# Antibody mutations against a cystatin-B-like protein

The target is a cystatin-B-like protein from Catostomidae: MDQQQNGGWSVVESATPEVQNICNKVKTQVEAFIPEVAFDHFTAVSFAHQTGKRMNFVIKVDVETSVSVHVMVSAALPGYPEDLKVLRIQYPKSSSDPLQPF

The starting antibody Fv, with heavy (H:) and light (L:) chains each numbered sequentially: VH: QVQLQQSGAELARPGASVKLSCKATGYTFNYIFAQWVKQRPGQGMEWIGAIFSFDGKARYTQKFKGKATLTADKSSSTAFMQLRSLASEDSAVYYCARRPATVTENRGPYWGQGTTLTVSS VL: QAVVTQESALTTSPGETVTLTCRSSTGAVTEDNSANWVQEKPDHLFTGLIGGTSNRMPGVPARFSGSLIGDKAALTITGAQTEDEAIYFCALWFNHHLVFGGGTKLTVL

Modelled complex:
Amino acid sequence: MDQQQNGGWSVVESATPEVQNICNKVKTQVEAFIPEVAFDHFTAVSFAHQTGKRMNFVIKVDVETSVSVHVMVSAALPGYPEDLKVLRIQYPKSSSDPLQPF
Amino acid sequence: QVQLQQSGAELARPGASVKLSCKATGYTFNYIFAQWVKQRPGQGMEWIGAIFSFDGKARYTQKFKGKATLTADKSSSTAFMQLRSLASEDSAVYYCARRPATVTENRGPYWGQGTTLTVSS
Amino acid sequence: QAVVTQESALTTSPGETVTLTCRSSTGAVTEDNSANWVQEKPDHLFTGLIGGTSNRMPGVPARFSGSLIGDKAALTITGAQTEDEAIYFCALWFNHHLVFGGGTKLTVL
Repeated sequence: MDQQQNGGWSVVESATPEVQNICNKVKTQVEAFIPEVAFDHFTAVSFAHQTGKRMNFVIKVDVETSVSVHVMVSAALPGYPEDLKVLRIQYPKSSSDPLQPF
Repeated sequence: QVQLQQSGAELARPGASVKLSCKATGYTFNYIFAQWVKQRPGQGMEWIGAIFSFDGKARYTQKFKGKATLTADKSSSTAFMQLRSLASEDSAVYYCARRPATVTENRGPYWGQGTTLTVSS
Repeated sequence: QAVVTQESALTTSPGETVTLTCRSSTGAVTEDNSANWVQEKPDHLFTGLIGGTSNRMPGVPARFSGSLIGDKAALTITGAQTEDEAIYFCALWFNHHLVFGGGTKLTVL
């Protein structure tokens, strides 16, 4: 089923240039979870967001052919994009694995 | 509980090759994420490299490029390191260290018991 | 090449708190260096204690904690025990390569 609206999360949408910019800024933090791996390809595919005192994102990021990492990011509200923190990741994921908050 | 069992002690002649193994038991990993470390008395710890069985890619410290080759066999949950063109400086204890491949947070690896390699004429 | 530096030796007593440090030649140690701490006991018995700067391995006693203090990674043993006498290595990640410190020999008297 269904809509991924529970807990105040949006539906999953295609990534935007703004979401790609978030990924670029947090790439080093994501790599620190798995320092053995270098991601030469770090392309946002899809995302969902949750708004509260901080804006949370779950992002599917393609890192290799058919391979993704799912990333949970906490950000300040839209006026404060500088405070980005990776909370947790799921790796490796198949590119076909559905993106869900975690 | 996870246990890493490394292959037994090796005695080799200069110029030979040796293949060391590191098998995980007590827990099934979907993928092998393995590191190798060299320890010589009084020389400290040297990281040789790492391999991830998911993509088959290995990464090496420059000193060990051409000396070491890392491979992995998912079906037996075993990581391997081959050392070629052995010389006396290759005499050391070699450790494998392995992390669970499905990662939600960065914890350190589990360690094997080490394999002693002696290279002598 | 980055150099990782640790105290060569420290002495403490049972029940005391001791802190081991780990310094990088390239600058301040941060979460990006994903510090690891490993205990070596006699006959090459290696036990991973901490990864990712502060994440304790399963089964490691709570008296071991990892942190960043100033520009260094730190391993703190709160209430040291005689069995904690060992060599402690830190290792820091630099651009997907791991570099070990020289190790700290901890004596508990």

All structures and binding outcomes here are a model's predictions rather than measurements.

## Trial 1: H:T104F and L:S34W

Problem: What do aromatic rings in CDR-H3 and CDR-L1 do to the starting design, our first parent?

Solution: Predicted affinity decreases sharply, and the model cannot place the variant reliably. In the parent, H:T104 grazes target F33, R88 and I89, while L:S34 hydrogen-bonds to the backbone of target A32. The rings may crowd these sites, though neither is tested alone.

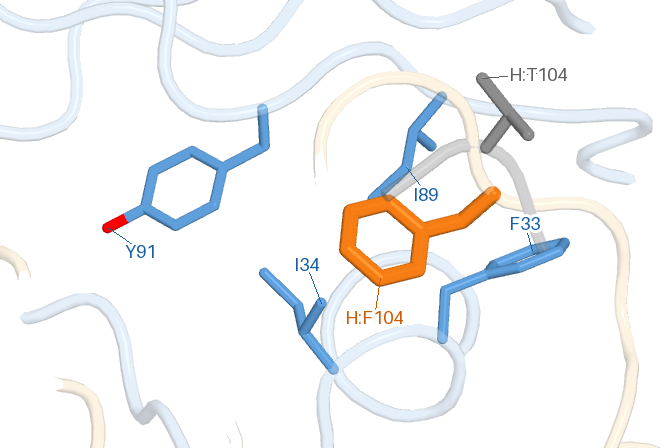
H:T104F near target F33, I34, I89 and Y91, with the old side chain gray, the new one orange and target residues blue. Here and below, any dashes link polar atoms that lie close in one sampled model; the text follows the consensus of the predictions, so the two can differ.

## Trial 2: H:F54Y

Problem: Does adding a hydroxyl in CDR-H2 matter?

Solution: Predicted binding is essentially unchanged. Either ring rests against target V67 and P92, so the hydroxyl seems to add little. A new salt bridge between H:K57 and target E64 brings no net gain, and the parent stays.

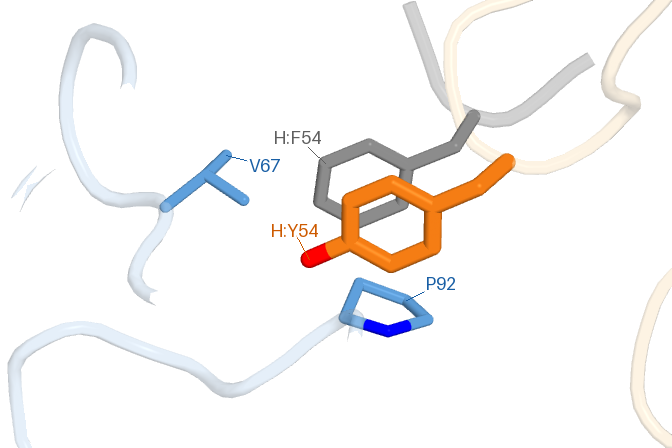
H:F54Y beside target V67 and P92.

## Trial 3: H:A101L and H:N106E

Problem: How do a leucine and an acid fare in CDR-H3?

Solution: The variant underperforms badly in silico, with no dependable pose. H:A101 only brushes target Y91 and P92, but H:N106 hydrogen-bonds to the backbone of target A32 and lies against F33. Glutamate cannot donate a hydrogen bond as asparagine can, which may contribute.

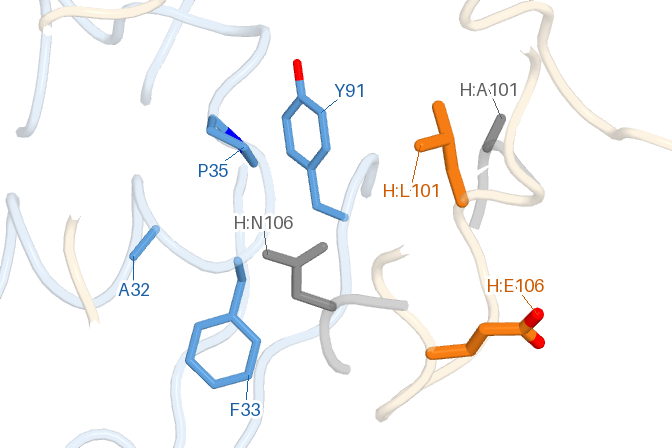
H:N106E and H:A101L laid onto the parent's pose, with target A32, F33, P35 and Y91.

## Trial 4: H:F52W, H:R99F, H:T104I and L:D32S

Problem: What follows from mutating CDR-H2, CDR-H3 and CDR-L1 together?

Solution: This design is far inferior by the score, and its placement is uncertain. The parent's H:R99 forms a salt bridge with target E36 and a hydrogen bond to the F33 backbone, and phenylalanine can make neither. The other mutations could also matter: H:F52 sits against target Y91 and P92, L:D32 meets T28, and H:T104 is in marginal contact.

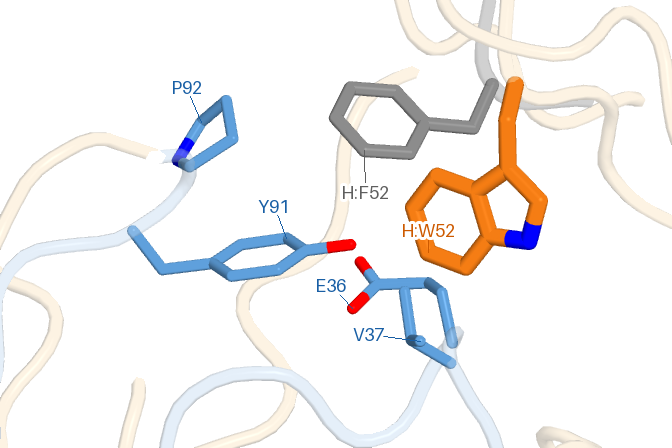
H:F52W laid onto the parent's pose, with target E36, V37, Y91 and P92.

## Trial 5: L:E31V

Problem: What if a CDR-L1 acid becomes a small hydrophobic residue?

Solution: The two designs perform about equally in silico. Both side chains merely skim target A32, so this position appears peripheral. The parent stays.

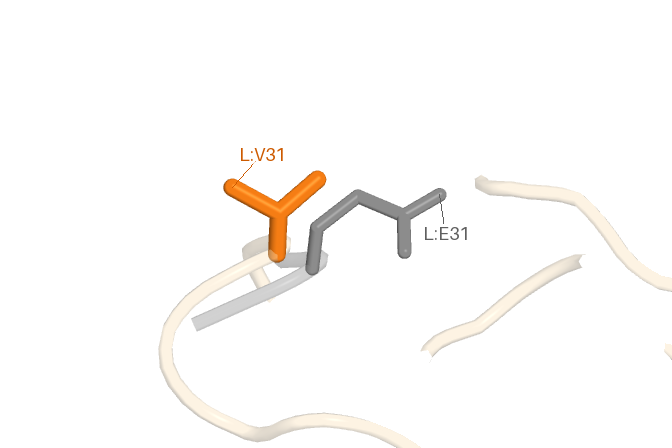
L:E31V, with no target residue close enough to draw.

## Trial 6: H:Y31S, H:R99Y, H:T102I and H:N106M

Problem: How does the heavy chain take one mutation in CDR-H1 and three in CDR-H3?

Solution: The variant is predicted to bind much more weakly, and no reliable complex emerges. It gives up the H:Y31 ring that meets target P92, the H:R99 charge that pairs with E36, and the H:N106 amide that bonds to A32. H:T102 only grazes target Y91. The effects cannot be separated.

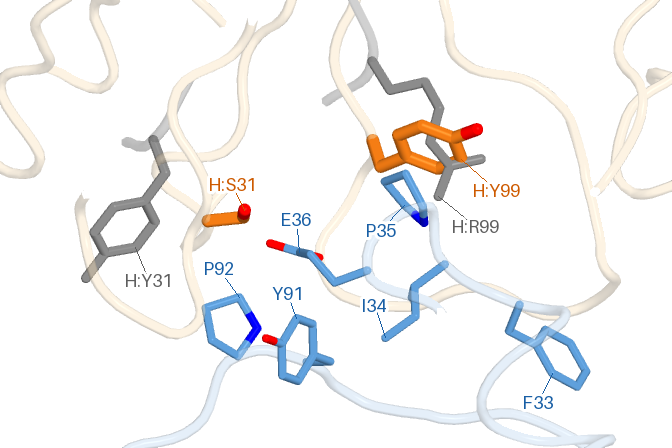
H:R99Y and H:Y31S with target F33, I34, P35, E36, Y91 and P92.

## Trial 7: H:T104L and L:H96V

Problem: What do aliphatic side chains do in the two CDR3 loops?

Solution: Predicted affinity decreases steeply. L:H96 lies against target E31, V37 and A38 and hydrogen-bonds to the backbone of P35 and V37, whereas valine keeps only the A38 contact. H:L104 gains contact with target Q90, but the lost histidine network probably outweighs it.

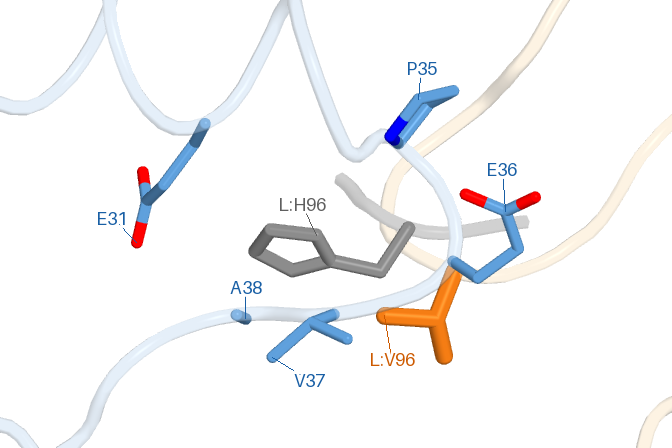
L:H96V with target E31, P35, E36, V37 and A38.

## Trial 8: H:F54L and H:P109Y

Problem: What happens when CDR-H2 loses a ring and CDR-H3 gains one?

Solution: The variant outperforms the parent in silico and replaces it. H:P109 has no steady target contact, but tyrosine reaches target E36, leaning against it and forming a hydrogen bond. H:L54 keeps target V67 while its contact with P92 drops out here. The tyrosine is the likelier contributor, though it is not tested alone.

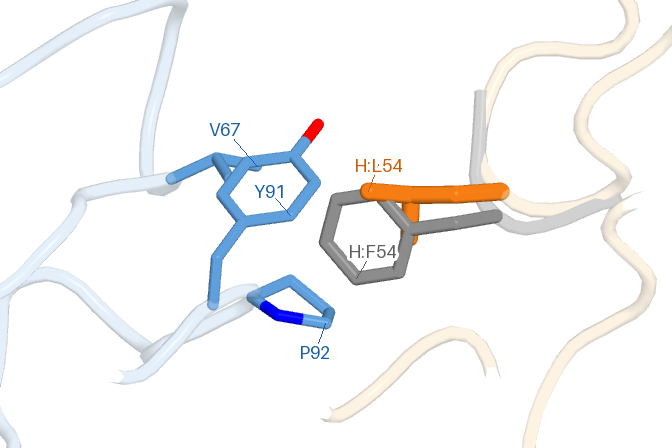
H:F54L with target V67, Y91 and P92.

## Trial 9: L:D32L

Problem: How does leucine compare with aspartate in CDR-L1?

Solution: It is predicted to bind more tightly, and the variant becomes the parent. Aspartate contacts target T28, while leucine covers both T28 and Q29. A nonpolar side chain plausibly suits this helix surface because it can nestle there without burying a charge. The gain comes even though H:Y109 no longer lies closely against target E36.

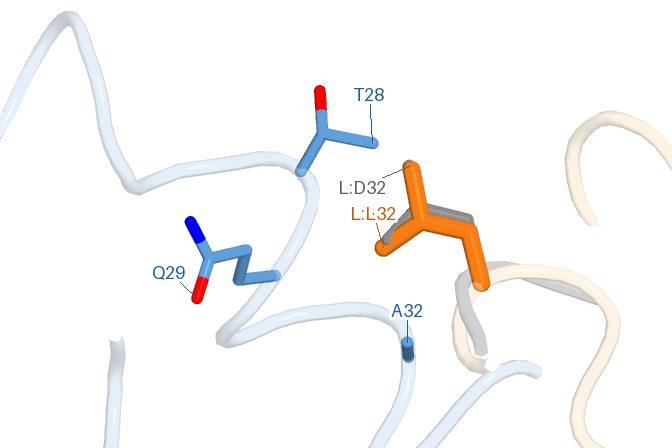
L:D32L with target T28, Q29 and A32.

## Trial 10: H:F52L and H:A101L

Problem: What is the effect of leucines in CDR-H2 and CDR-H3?

Solution: Predicted affinity holds about level, so the parent stays. H:L52 retains the phenylalanine's contact with target Y91 but loses V37. H:L101 settles against target Y91 and P92, which alanine only brushes. The changes may offset each other, or both may be minor.

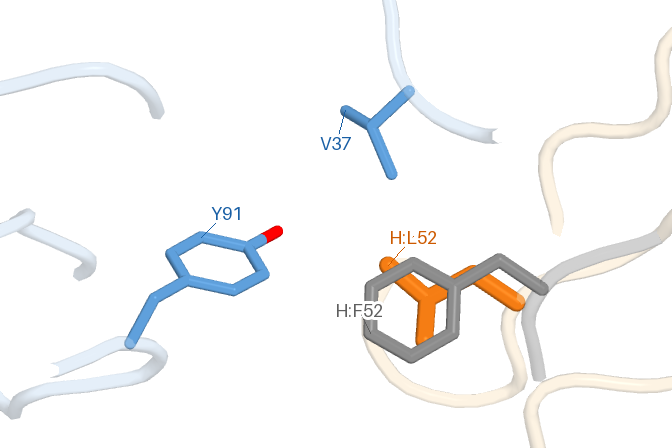
H:F52L with target V37 and Y91.

## Trial 11: H:L54V, H:T102Y, H:T104I and L:S34D

Problem: How do three heavy-chain mutations combine with an acid in CDR-L1?

Solution: The result is inferior by the score, despite added contacts. H:Y102 makes a backbone-to-backbone hydrogen bond with target Y91, H:F33 also reaches Y91, and H:I104 extends from Q90 to R88 and I89. However, H:V54 loses target V67, and L:D34 loses the serine's hydrogen bond to A32. Those losses may dominate.

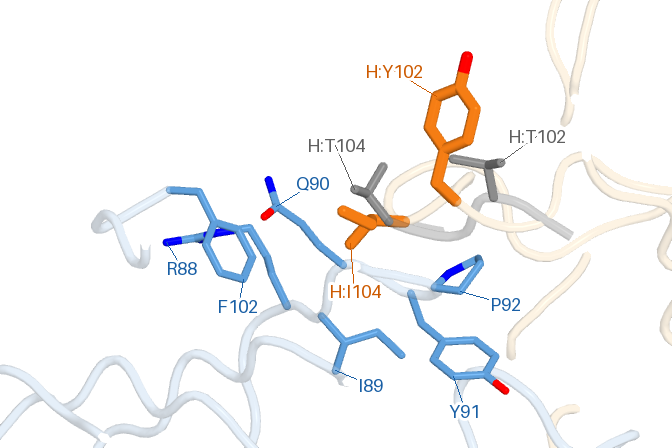
H:T104I and H:T102Y with target R88, I89, Q90, Y91 and P92.

## Trial 12: H:F29S, H:I32F, H:L54F and H:P100F

Problem: What comes of restoring H:F54 alongside mutations in CDR-H1 and CDR-H3?

Solution: Predicted affinity increases, and all four mutations carry forward. The contacts do not explain why. H:F54 meets target V67 and P92, as leucine does in this parent, and the other three positions make no steady target contact before or after. A salt bridge from H:K57 to target E64 even disappears. A change in loop shape is one possibility.

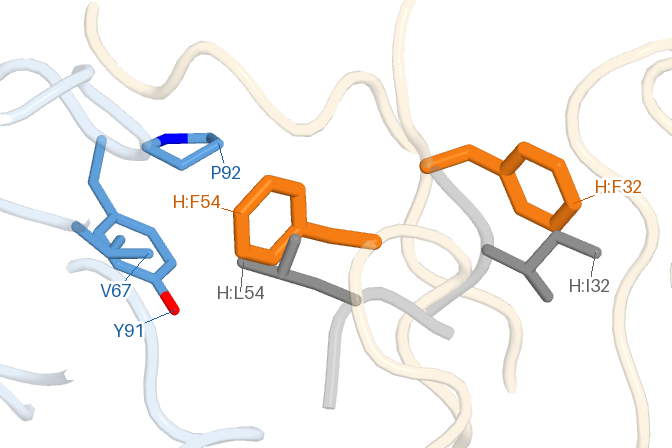
H:L54F and H:I32F with target V67, Y91 and P92.

## Trial 13: H:F32I, H:F100P, H:Y109P and L:L32D

Problem: What if these four positions return to their starting residues?

Solution: The variant is predicted to bind far more weakly. It loses the H:Y109 hydrogen bond to target E36 and the L:L32 contact with Q29. H:R107 lets go of target A32 and F33, and H:F33 leaves I34. Renewed contacts from H:N106, L:S34 and L:H96 apparently do not compensate. Since only H:F29S remains, that mutation alone seems unable to account for the gains.

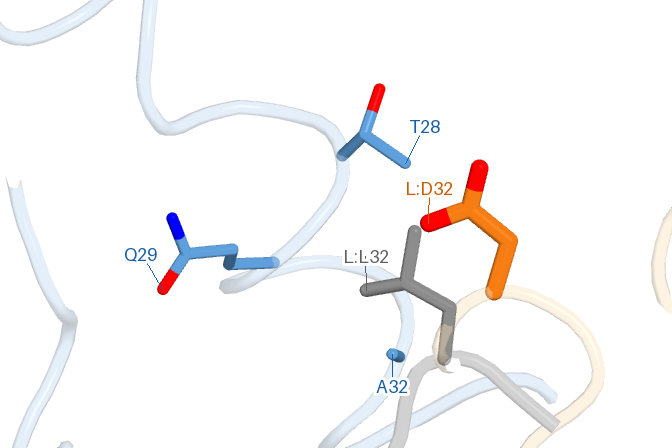
L:L32D with target T28, Q29 and A32.

## Trial 14: H:A101L

Problem: What does this CDR-H3 leucine do by itself?

Solution: Predicted binding hardly moves, and the parent stays. Leucine firms up contact with target Y91 and L:H96 gains V37, but H:F33 loses target I34 and L:L32 loses Q29. This tolerance points toward H:N106E as the trouble in trial 3, although that parent differs.

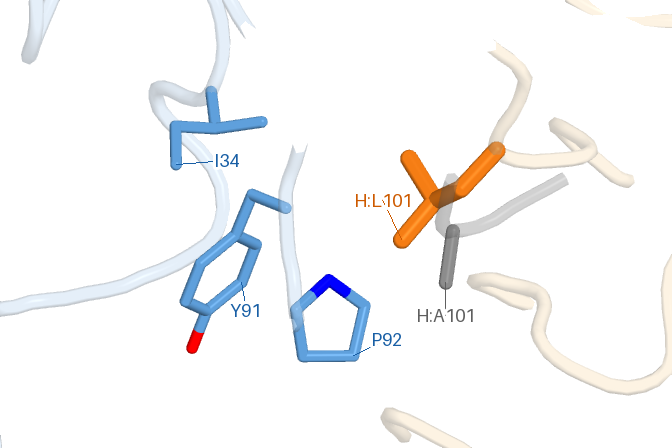
H:A101L with target I34, Y91 and P92.

## Trial 15: H:F52W, H:R99I, H:V103T and L:E31F

Problem: How does the parent respond to two larger rings, an isoleucine and a threonine?

Solution: The design underperforms heavily in silico and has no trustworthy pose. Isoleucine cannot reproduce the bonds from H:R99 to target E36 and F33. Tryptophan may also overfill the place H:F52 occupies against target V37, Y91 and P92. H:V103 and L:E31 touch the target only lightly in this parent.

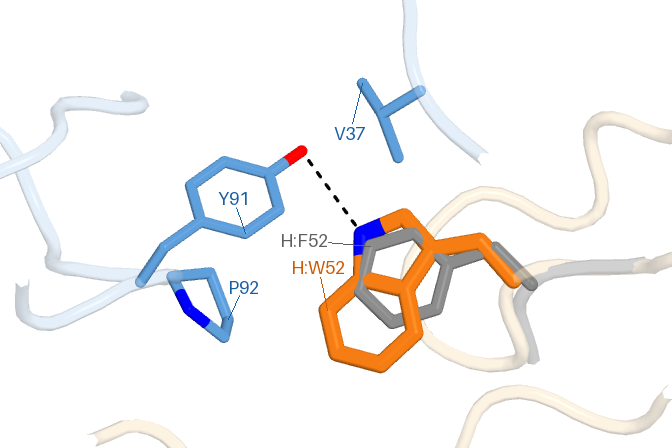
H:F52W with target V37, Y91 and P92.

## What the predictions favor

The best design comes from trial 12 and carries H:F29S, H:I32F, H:P100F, H:P109Y and L:D32L. It has a confidently modelled interface and is predicted to bind far more tightly than the start.

Its sequence is: VH: QVQLQQSGAELARPGASVKLSCKATGYTSNYFFAQWVKQRPGQGMEWIGAIFSFDGKARYTQKFKGKATLTADKSSSTAFMQLRSLASEDSAVYYCARRFATVTENRGYYWGQGTTLTVSS VL: QAVVTQESALTTSPGETVTLTCRSSTGAVTELNSANWVQEKPDHLFTGLIGGTSNRMPGVPARFSGSLIGDKAALTITGAQTEDEAIYFCALWFNHHLVFGGGTKLTVL

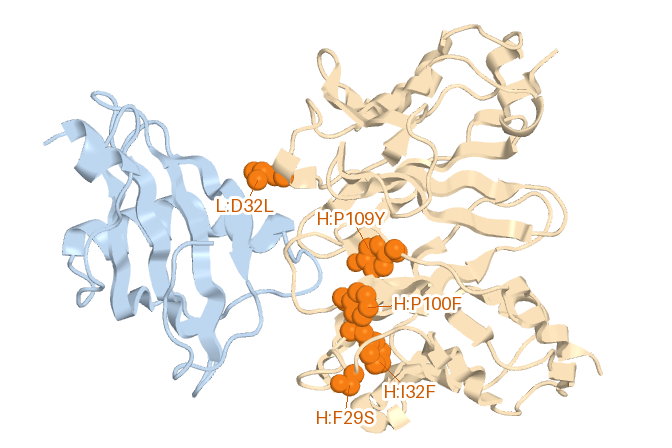
The final complex, with the target pale blue, the binder pale orange and side chains that differ from the start as orange spheres.

The predictions favor polar partners for the target's helix end and following loop. H:R99 supplies a positive charge for E36, and H:Y109 adds a hydrogen bond to it. H:R107, H:R99 and L:H96 bond to the target backbone at A32, F33, P35 and V37.

Around these, the predictions favor nonpolar packing. H:F33 and L:W93 cover target I34 through V37, while H:Y31, H:F52 and H:F54 gather around P92, with the two phenylalanines also reaching V37, V67 and Y91. Leucine at L:32, against target T28 and Q29, is the only gain isolated to one mutation. H:F32 and H:F100 belong to a favorable combination despite lacking steady target contact.

The predictions argue against replacing H:R99, H:N106, L:S34 or L:H96, or enlarging H:T104 or H:F52, although these warnings all come from combined mutations. Extra contacts near target R88 through Y91 bring no predicted gain in these trials, so preserving the polar network around E36 looks like the priority.